# Design review: a minibinder against 7,8-dihydroneopterin aldolase

The target was 7,8-dihydroneopterin aldolase from Bacteroidota, an enzyme of folate biosynthesis.

Target sequence, possibly a single domain of the protein: MPHTLTIELRNVRFRAFHGLYPEERQKGNDFVVNMWARYPAPALPVREISDTVDYSALFNIINTIMQEPVDLLETLVQTIGEEAVRQFPQLVEVMVSVEKLNPPIDNFEGSASVSFHAVY

Starting binder, a helical design of 67 residues: MSLKERWAGMTLEEALEDLLEQIAKILAAMARYTPKMGGEDAEEFTRLKMRRIRRMIEDYLEFARAQ

The two are predicted to dock like this:
């Protein structure tokens, strides 16, 4: 599909309690979410908001999912992507990444990130 | 989450209602967006969405067999 529009949410920050370890579930971690979604571009330039994918709606999907603790980053990115295409069936491609900052791993300073890419 | 995961704990009737609702949303998107595309883009979009619908039906059949 040569003509697409891409909507992107960059560096969306959350304090949340996802993780396998009790420390993570009790104290939480900082997370950074990045997402883009692609949908077909009309042959003529878009001039109506109703012909777009609403970035506020995409944020609400991310926010709702990030509020419910889960064990795995894989679950988060797959759930966000699947819910986005469920709410916006015009989406043909998504990329979702979740980065957990400073996870409680012995002798580790950095982050862990999982990305999900899917064509619909 | 896959549709099978979404349907966990649902009856066969509840999962079928959900499948039909999701298909209807895809069909509505196809009807809304394909007239605004060039013909080649409209054909590709239609093919992608029909493939997705087939996958969703296959997922339901797998869910039903597991009950």
């Amino acid at each position: 599909m040569p003509h697409t529009l891409t909507i992107e949410l960059r560096n969306v920050r959350f304090r949340a309690f996802h993780g396998l370890y009790p420390e993570e579930r009790q104290k939480g971690n900082d997370f950074v979410v990045n997402m883009w979604a692609r949908y077909p571009a009309p042959a003529l330039p878009v001039r109506e908001i109703s012909d777009t994918v609403d970035y506020s709606a995409l944020f609400n999907i991310i926010n709702t999912i990030m509020q419910e603790p889960v064990d795995l980053l894989e679950t988060l990115v797959q759930t966000i992507g699947e819910e986005a295409v469920r709410q916006f069936p015009q989406l043909v491609e998504v990329m979702v990444s979740v980065e957990k900052l400073n996870p409680p791993i012995d002798n580790f300073e950095g982050s862990a990130s999982v990305s999900f890419h899917a064509v619909y | 989450m896959s549709l099978k995961e979404r349907w966990a704990g649902m009856t066969l009737e509840e999962a079928l209602e959900d499948l039909l609702e999701q298909i209807a949303k895809i069909l509505a998107a196809m009807a809304r967006y394909t007239p605004k595309m060039g013909g080649e883009d409209a054909e590709e979009f239609t093919r992608l969405k029909m493939r997705r619908i087939r996958r969703m039906i296959e997922d339901y059949l797998e869910f039903a067999r597991a009950q």

The site on the target brought together the N-terminus, the stretch from Pro40 to Asp51, a helix bearing Arg86, the segment from Pro89 to Val92, and the C-terminal Tyr120. All structures were computed, and each gain, loss or preservation of binding was a prediction rather than a measurement. Every round began from the incumbent, the best design up to that point.

## Round 1: arginine 6 to tyrosine

Changing arginine 6 to tyrosine, in the binder's first helix, strengthened the modelled interaction. The arginine had rested against the target's Arg86, putting like charges close together. Tyrosine kept the packing without the charge, which probably relieved a repulsion. Salt bridges also appeared from binder Asp18 to target Arg86 and from binder Arg52 to target Glu82. This variant became the incumbent.

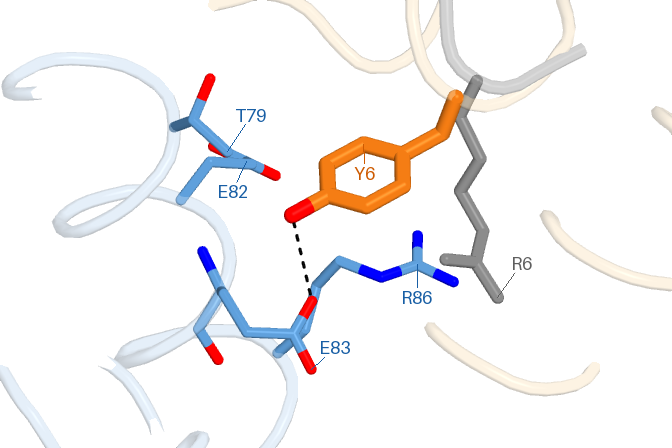
Arginine 6 to tyrosine, with the old side chain in gray, the new one in orange, and target Thr79, Glu82, Glu83 and Arg86 in blue. Only one of the repeated predictions is pictured each time, with dashes for its possible hydrogen bonds; the text goes by what most predictions agree on, which may be fewer bonds.

## Round 2: arginine 32 to histidine, lysine 36 to tyrosine, leucine 48 to glutamate

With arginine 32 to histidine and lysine 36 to tyrosine in the second helix, plus leucine 48 to glutamate in the third, the modelled interaction became far weaker. Binder Arg32 and Lys36 had each formed a salt bridge with target Asp51; histidine offered only a hydrogen bond there, and tyrosine merely packed against target Pro42. The backbone hydrogen bond from position 36 to target Ala43 disappeared too, while Glu48 lay against target Tyr120 instead of Val92. Lost charge pairing and lost hydrophobic contact were both plausible causes, and the set was discarded.

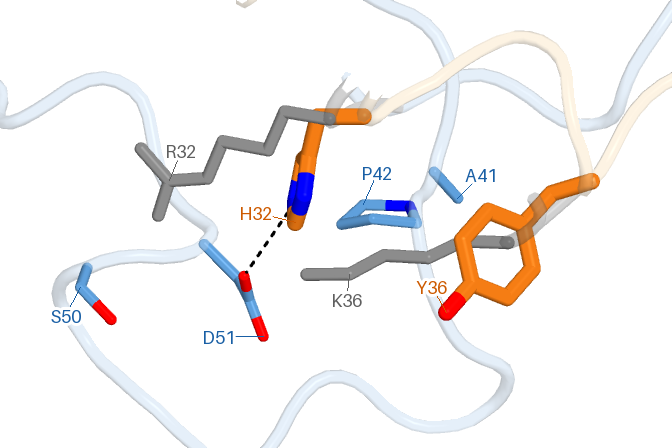
Lysine 36 to tyrosine and arginine 32 to histidine, beside target Ala41, Pro42, Ser50 and Asp51.

## Round 3: leucine 3 to isoleucine, aspartate 18 to phenylalanine, arginine 32 to histidine

Leucine 3 to isoleucine, aspartate 18 to phenylalanine and arginine 32 to histidine together left the modelled interaction about as strong as before. In the first helix, position 3 went from grazing the target to having no steady contact. In the second, Phe18 replaced a salt bridge to target Arg86 with packing, and His32 hydrogen-bonded to target Asp51 and the Ser50 backbone. This suggested that histidine alone had not caused the loss in round 2, although effects could have cancelled. The incumbent stayed.

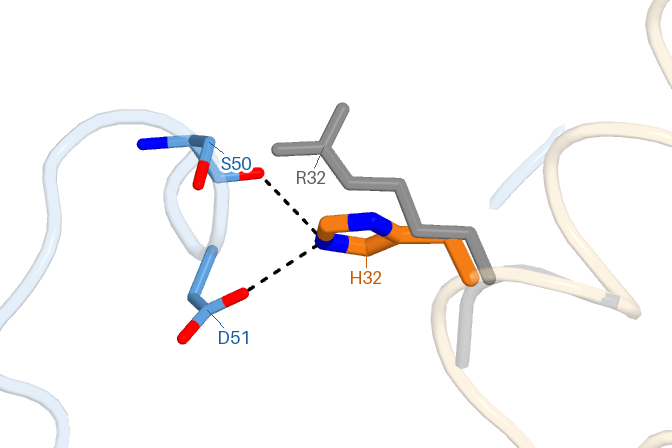
Arginine 32 to histidine, with target Ser50 and Asp51.

## Round 4: lysine 25 to arginine, tyrosine 33 to leucine, aspartate 41 to alanine

The combination of lysine 25 to arginine, tyrosine 33 to leucine and aspartate 41 to alanine weakened the modelled interaction and was dropped. On the binder's second helix, position 25 remained at the fringe of the interface, while Leu33 still packed against target Gln90 but could not hydrogen-bond to it. On the third, alanine kept contact with target Pro2 but lost the aspartate's packing and hydrogen bonding with His3. The missing polar contacts may have mattered, but no substitution was tested alone.

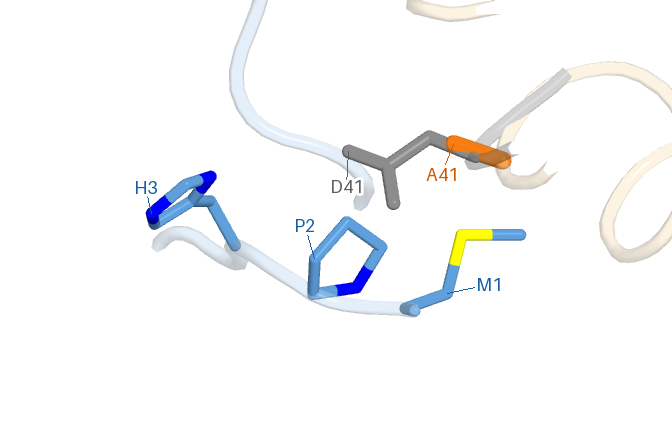
Aspartate 41 to alanine, near target Met1, Pro2 and His3.

## Round 5: tyrosine 6 to glutamine

Tyrosine 6 to glutamine gave a weaker modelled interaction. The ring had lain against target Arg86, whereas glutamine found no lasting partner, and the salt bridges gained in round 1 vanished. Removing the positive charge was apparently only part of tyrosine's advantage: an aromatic face may also have held Arg86 in a useful position. Tyrosine was retained.

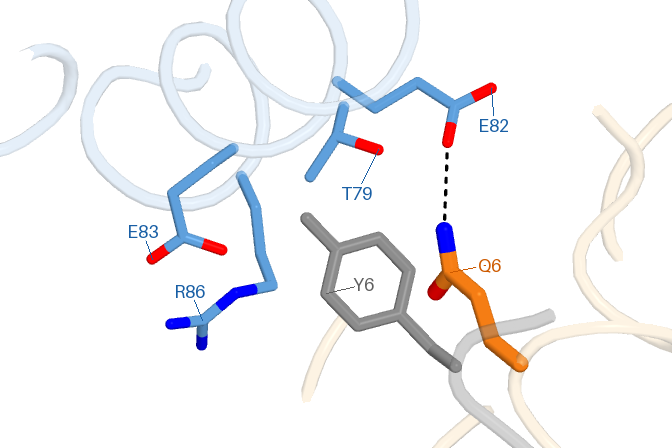
Tyrosine 6 to glutamine, facing target Thr79, Glu82, Glu83 and Arg86.

## Round 6: leucine 3 to glutamine

After the substitution of leucine 3 to glutamine, the modelled interaction grew stronger. Leucine, near the start of the first helix, had only brushed target Glu82 and Arg86. Glutamine hydrogen-bonded to both. An amide can donate to a carboxylate and accept from an arginine, which probably suited this charged patch better than a hydrocarbon did. Gln3 was carried forward.

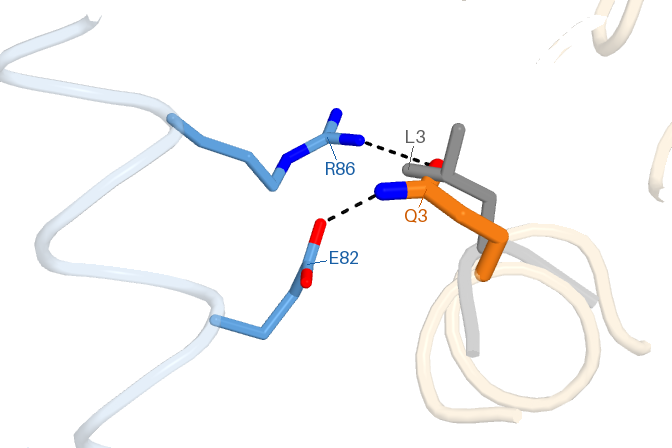
Leucine 3 to glutamine, with target Glu82 and Arg86.

## Round 7: lysine 49 to methionine

Lysine 49 to methionine, in the third helix, made the modelled interaction much weaker. The lysine had hydrogen-bonded to the target backbone at Pro89, Leu91 and Tyr120, tying a loop to the C-terminus. Methionine has similar reach but no amino group, and it scarcely met Pro89. Target Glu82 also lost its bonds to binder Gln3 and Arg52. The backbone oxygens appeared to need a positively charged donor, and lysine stayed.

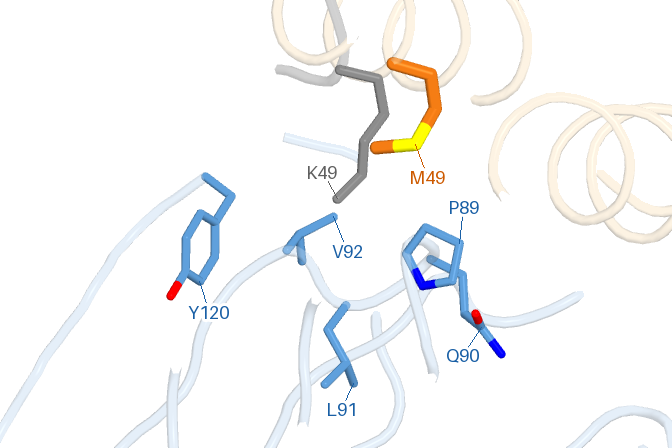
Lysine 49 to methionine, among target Pro89, Gln90, Leu91, Val92 and Tyr120.

## Round 8: phenylalanine 45 to glutamate

Changing phenylalanine 45 to glutamate sharply weakened the modelled interaction. One turn from binder Lys49, the ring had packed against target Pro40, Gln90 and Val92. The variant could not be placed reliably on the target, so its contacts were unknown. A likely explanation was the cost of losing the ring and pushing a charge into a largely nonpolar patch. The incumbent was unchanged.

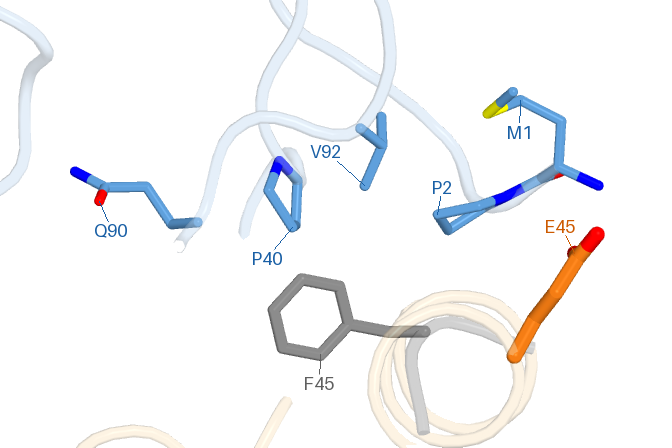
Phenylalanine 45 to glutamate, overlaid on the earlier design's pose, with target Met1, Pro2, Pro40, Gln90 and Val92.

## Round 9: tyrosine 6 to phenylalanine, alanine 29 to valine, tyrosine 33 to aspartate

Together, tyrosine 6 to phenylalanine, alanine 29 to valine and tyrosine 33 to aspartate produced a stronger modelled interaction. Binder Phe6 packed against target Glu83 as well as Arg86. In the second helix, Val29 met target Pro89 and Gln90 as alanine had, perhaps filling the space more fully. However, binder Asp33 gave up the hydrogen bond to Gln90, and binder Arg32 lost its bonds to target Ser50 and Asp51. The contacts did not clearly explain the net gain. All three substitutions entered the incumbent.

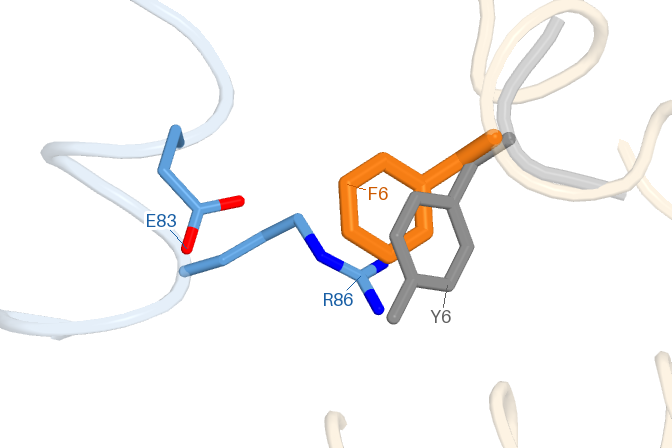
Tyrosine 6 to phenylalanine, beside target Glu83 and Arg86.

## Round 10: glutamate 44 to valine

Glutamate 44 to valine made little difference to the modelled interaction. This third-helix position still packed against target Met1 and Pro2, but no longer hydrogen-bonded to the Met1 backbone. A bond to a chain end may have been worth little, or valine's packing may have compensated. Glutamate was kept.

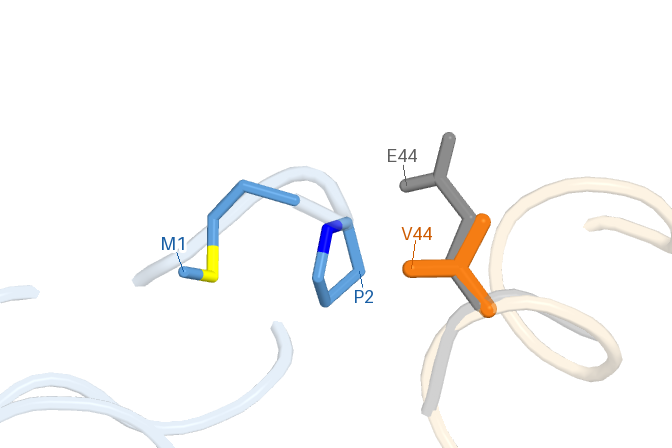
Glutamate 44 to valine, with target Met1 and Pro2.

## Round 11: phenylalanine 6 to tyrosine

On returning phenylalanine 6 to tyrosine, the modelled interaction held roughly steady. Tyrosine packed against target Arg86 and hydrogen-bonded to it, but the packing with Glu83 went, as did the bond from binder Gln3 to target Glu82. Either ring therefore served, implying that the gain in round 9 owed more to position 29, position 33 or both. Phe6 remained.

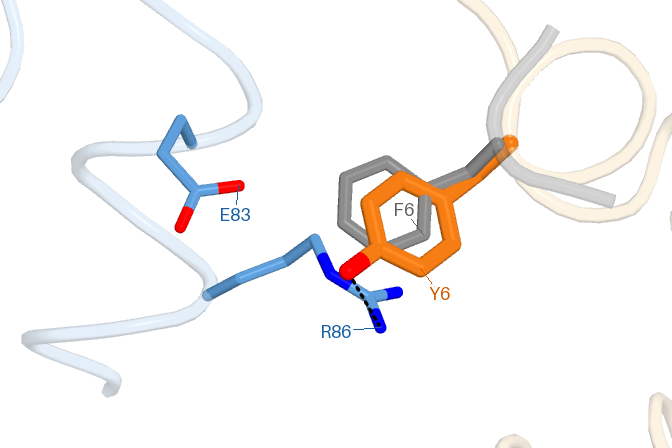
Phenylalanine 6 to tyrosine, next to target Glu83 and Arg86.

## Round 12: aspartate 33 to glutamine, aspartate 41 to valine, lysine 49 to asparagine

Aspartate 33 to glutamine, aspartate 41 to valine and lysine 49 to asparagine left the modelled interaction far weaker, and none was adopted. No dependable bound arrangement emerged. Binder Asp33 had hardly engaged the target, whereas Asp41 had bonded to target His3 and Lys49 to the target backbone. Round 7 made the loss of lysine the leading suspect, since asparagine is short and uncharged, but the other substitutions could have contributed.

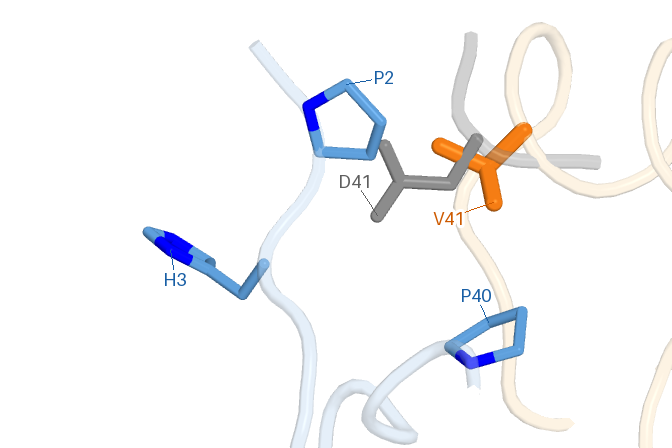
Aspartate 41 to valine, with target Pro2, His3 and Pro40.

## Round 13: glutamine 3 to asparagine

Shortening glutamine 3 to asparagine left the modelled interaction essentially unchanged. The smaller amide kept the hydrogen bond to target Arg86 and lost the one to Glu82. As in round 11, the bond to Glu82 seemed dispensable. The incumbent kept glutamine.

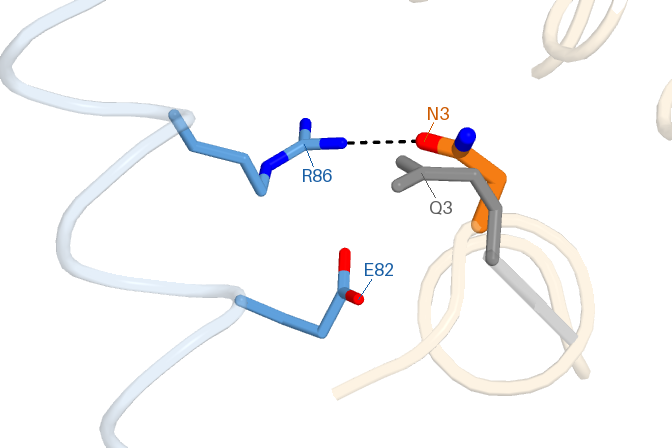
Glutamine 3 to asparagine, near target Glu82 and Arg86.

## Round 14: aspartate 41 to asparagine

With aspartate 41 to asparagine, the modelled interaction stayed about level. Asparagine lost the hydrogen bond to the target's His3 side chain, but bonded to the target backbone at His3 and Ala41 and packed against Met1 and Pro2. A negative charge thus seemed unnecessary here when a similarly sized polar group took its place. The substitution was not carried forward.

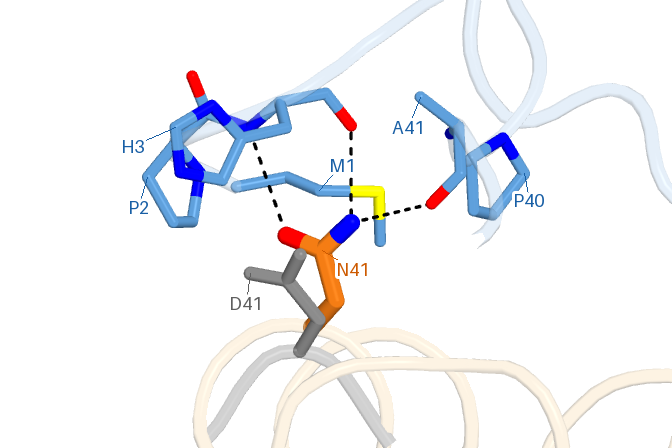
Aspartate 41 to asparagine, among target Met1, Pro2, His3, Pro40 and Ala41.

## Round 15: lysine 25 to valine

Lysine 25 to valine weakened the modelled interaction. Lysine had only skimmed target Arg86 and Pro89, and valine packed against Pro89. Elsewhere, binder Gln22 gained a hydrogen bond to Arg86 while binder Gln3 lost its bonds to Glu82 and Arg86. A rearrangement around Arg86, or valine's poorer fit to a helix, may have outweighed the new packing. Lysine was retained.

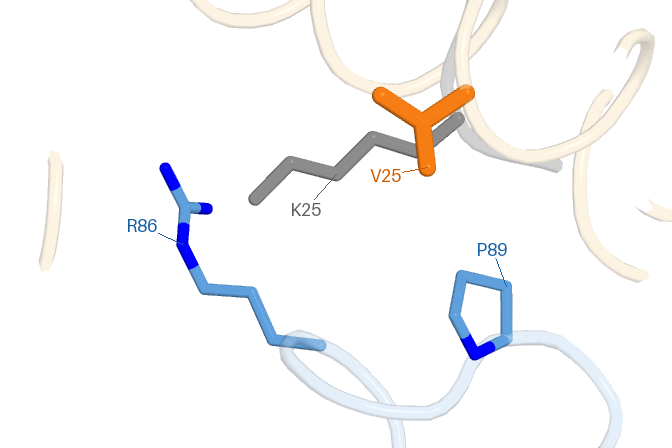
Lysine 25 to valine, with target Arg86 and Pro89.

## Round 16: valine 29 to threonine

Valine 29 to threonine roughly preserved the strength of the modelled interaction. Both side chains packed against target Pro89 and Gln90. Their similar branched shapes suggested that fit mattered more here than strict hydrophobicity. Valine stayed in the incumbent.

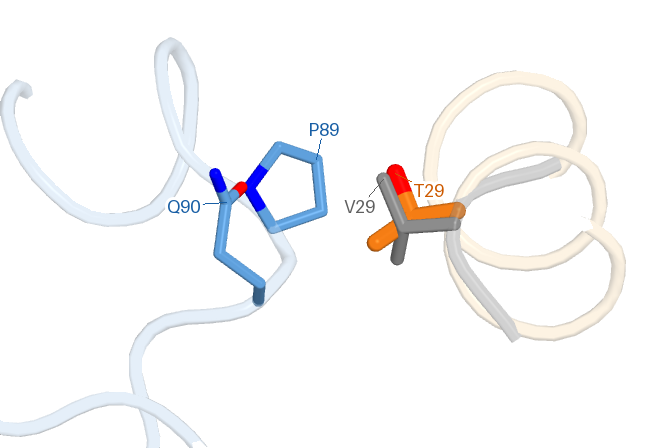
Valine 29 to threonine, beside target Pro89 and Gln90.

## The resulting design

The best design was the one from round 9: MSQKEFWAGMTLEEALEDLLEQIAKILAVMARDTPKMGGEDAEEFTRLKMRRIRRMIEDYLEFARAQ

It differed from the start by leucine 3 to glutamine, arginine 6 to phenylalanine, alanine 29 to valine and tyrosine 33 to aspartate. Its modelled interaction was far stronger than the starting design's, and its interface was predicted with confidence.

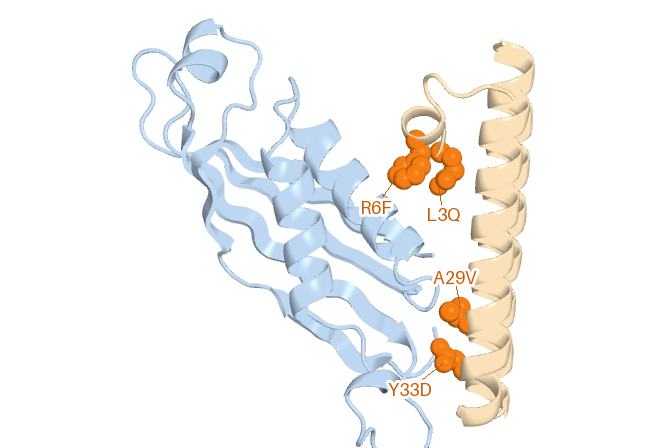
The whole final complex, with the target in pale blue, the binder in pale orange and the side chains that differ from the start as orange spheres.

## What the target wanted from a binder

The predictions favored keeping two anchors on the binder's third helix: Phe45, a hydrophobic ring against target Pro40, Gln90 and Val92, and Lys49, a charged donor to the target backbone at Pro89, Leu91 and Tyr120. Around target Arg86, they favored an aromatic residue at binder position 6 and an amide at position 3. Valine or threonine served at binder position 29, aspartate or asparagine at 41, and glutamate or valine at 44.

The predictions disfavored arginine or glutamine at binder position 6, valine at 25, an acid at 45 and removal of the amino group at 49. Binder Lys36 and Leu48 were changed only within a combination that greatly weakened predicted binding, so the cautious choice was to keep a positive charge facing target Asp51 and a hydrophobic side chain against target Val92.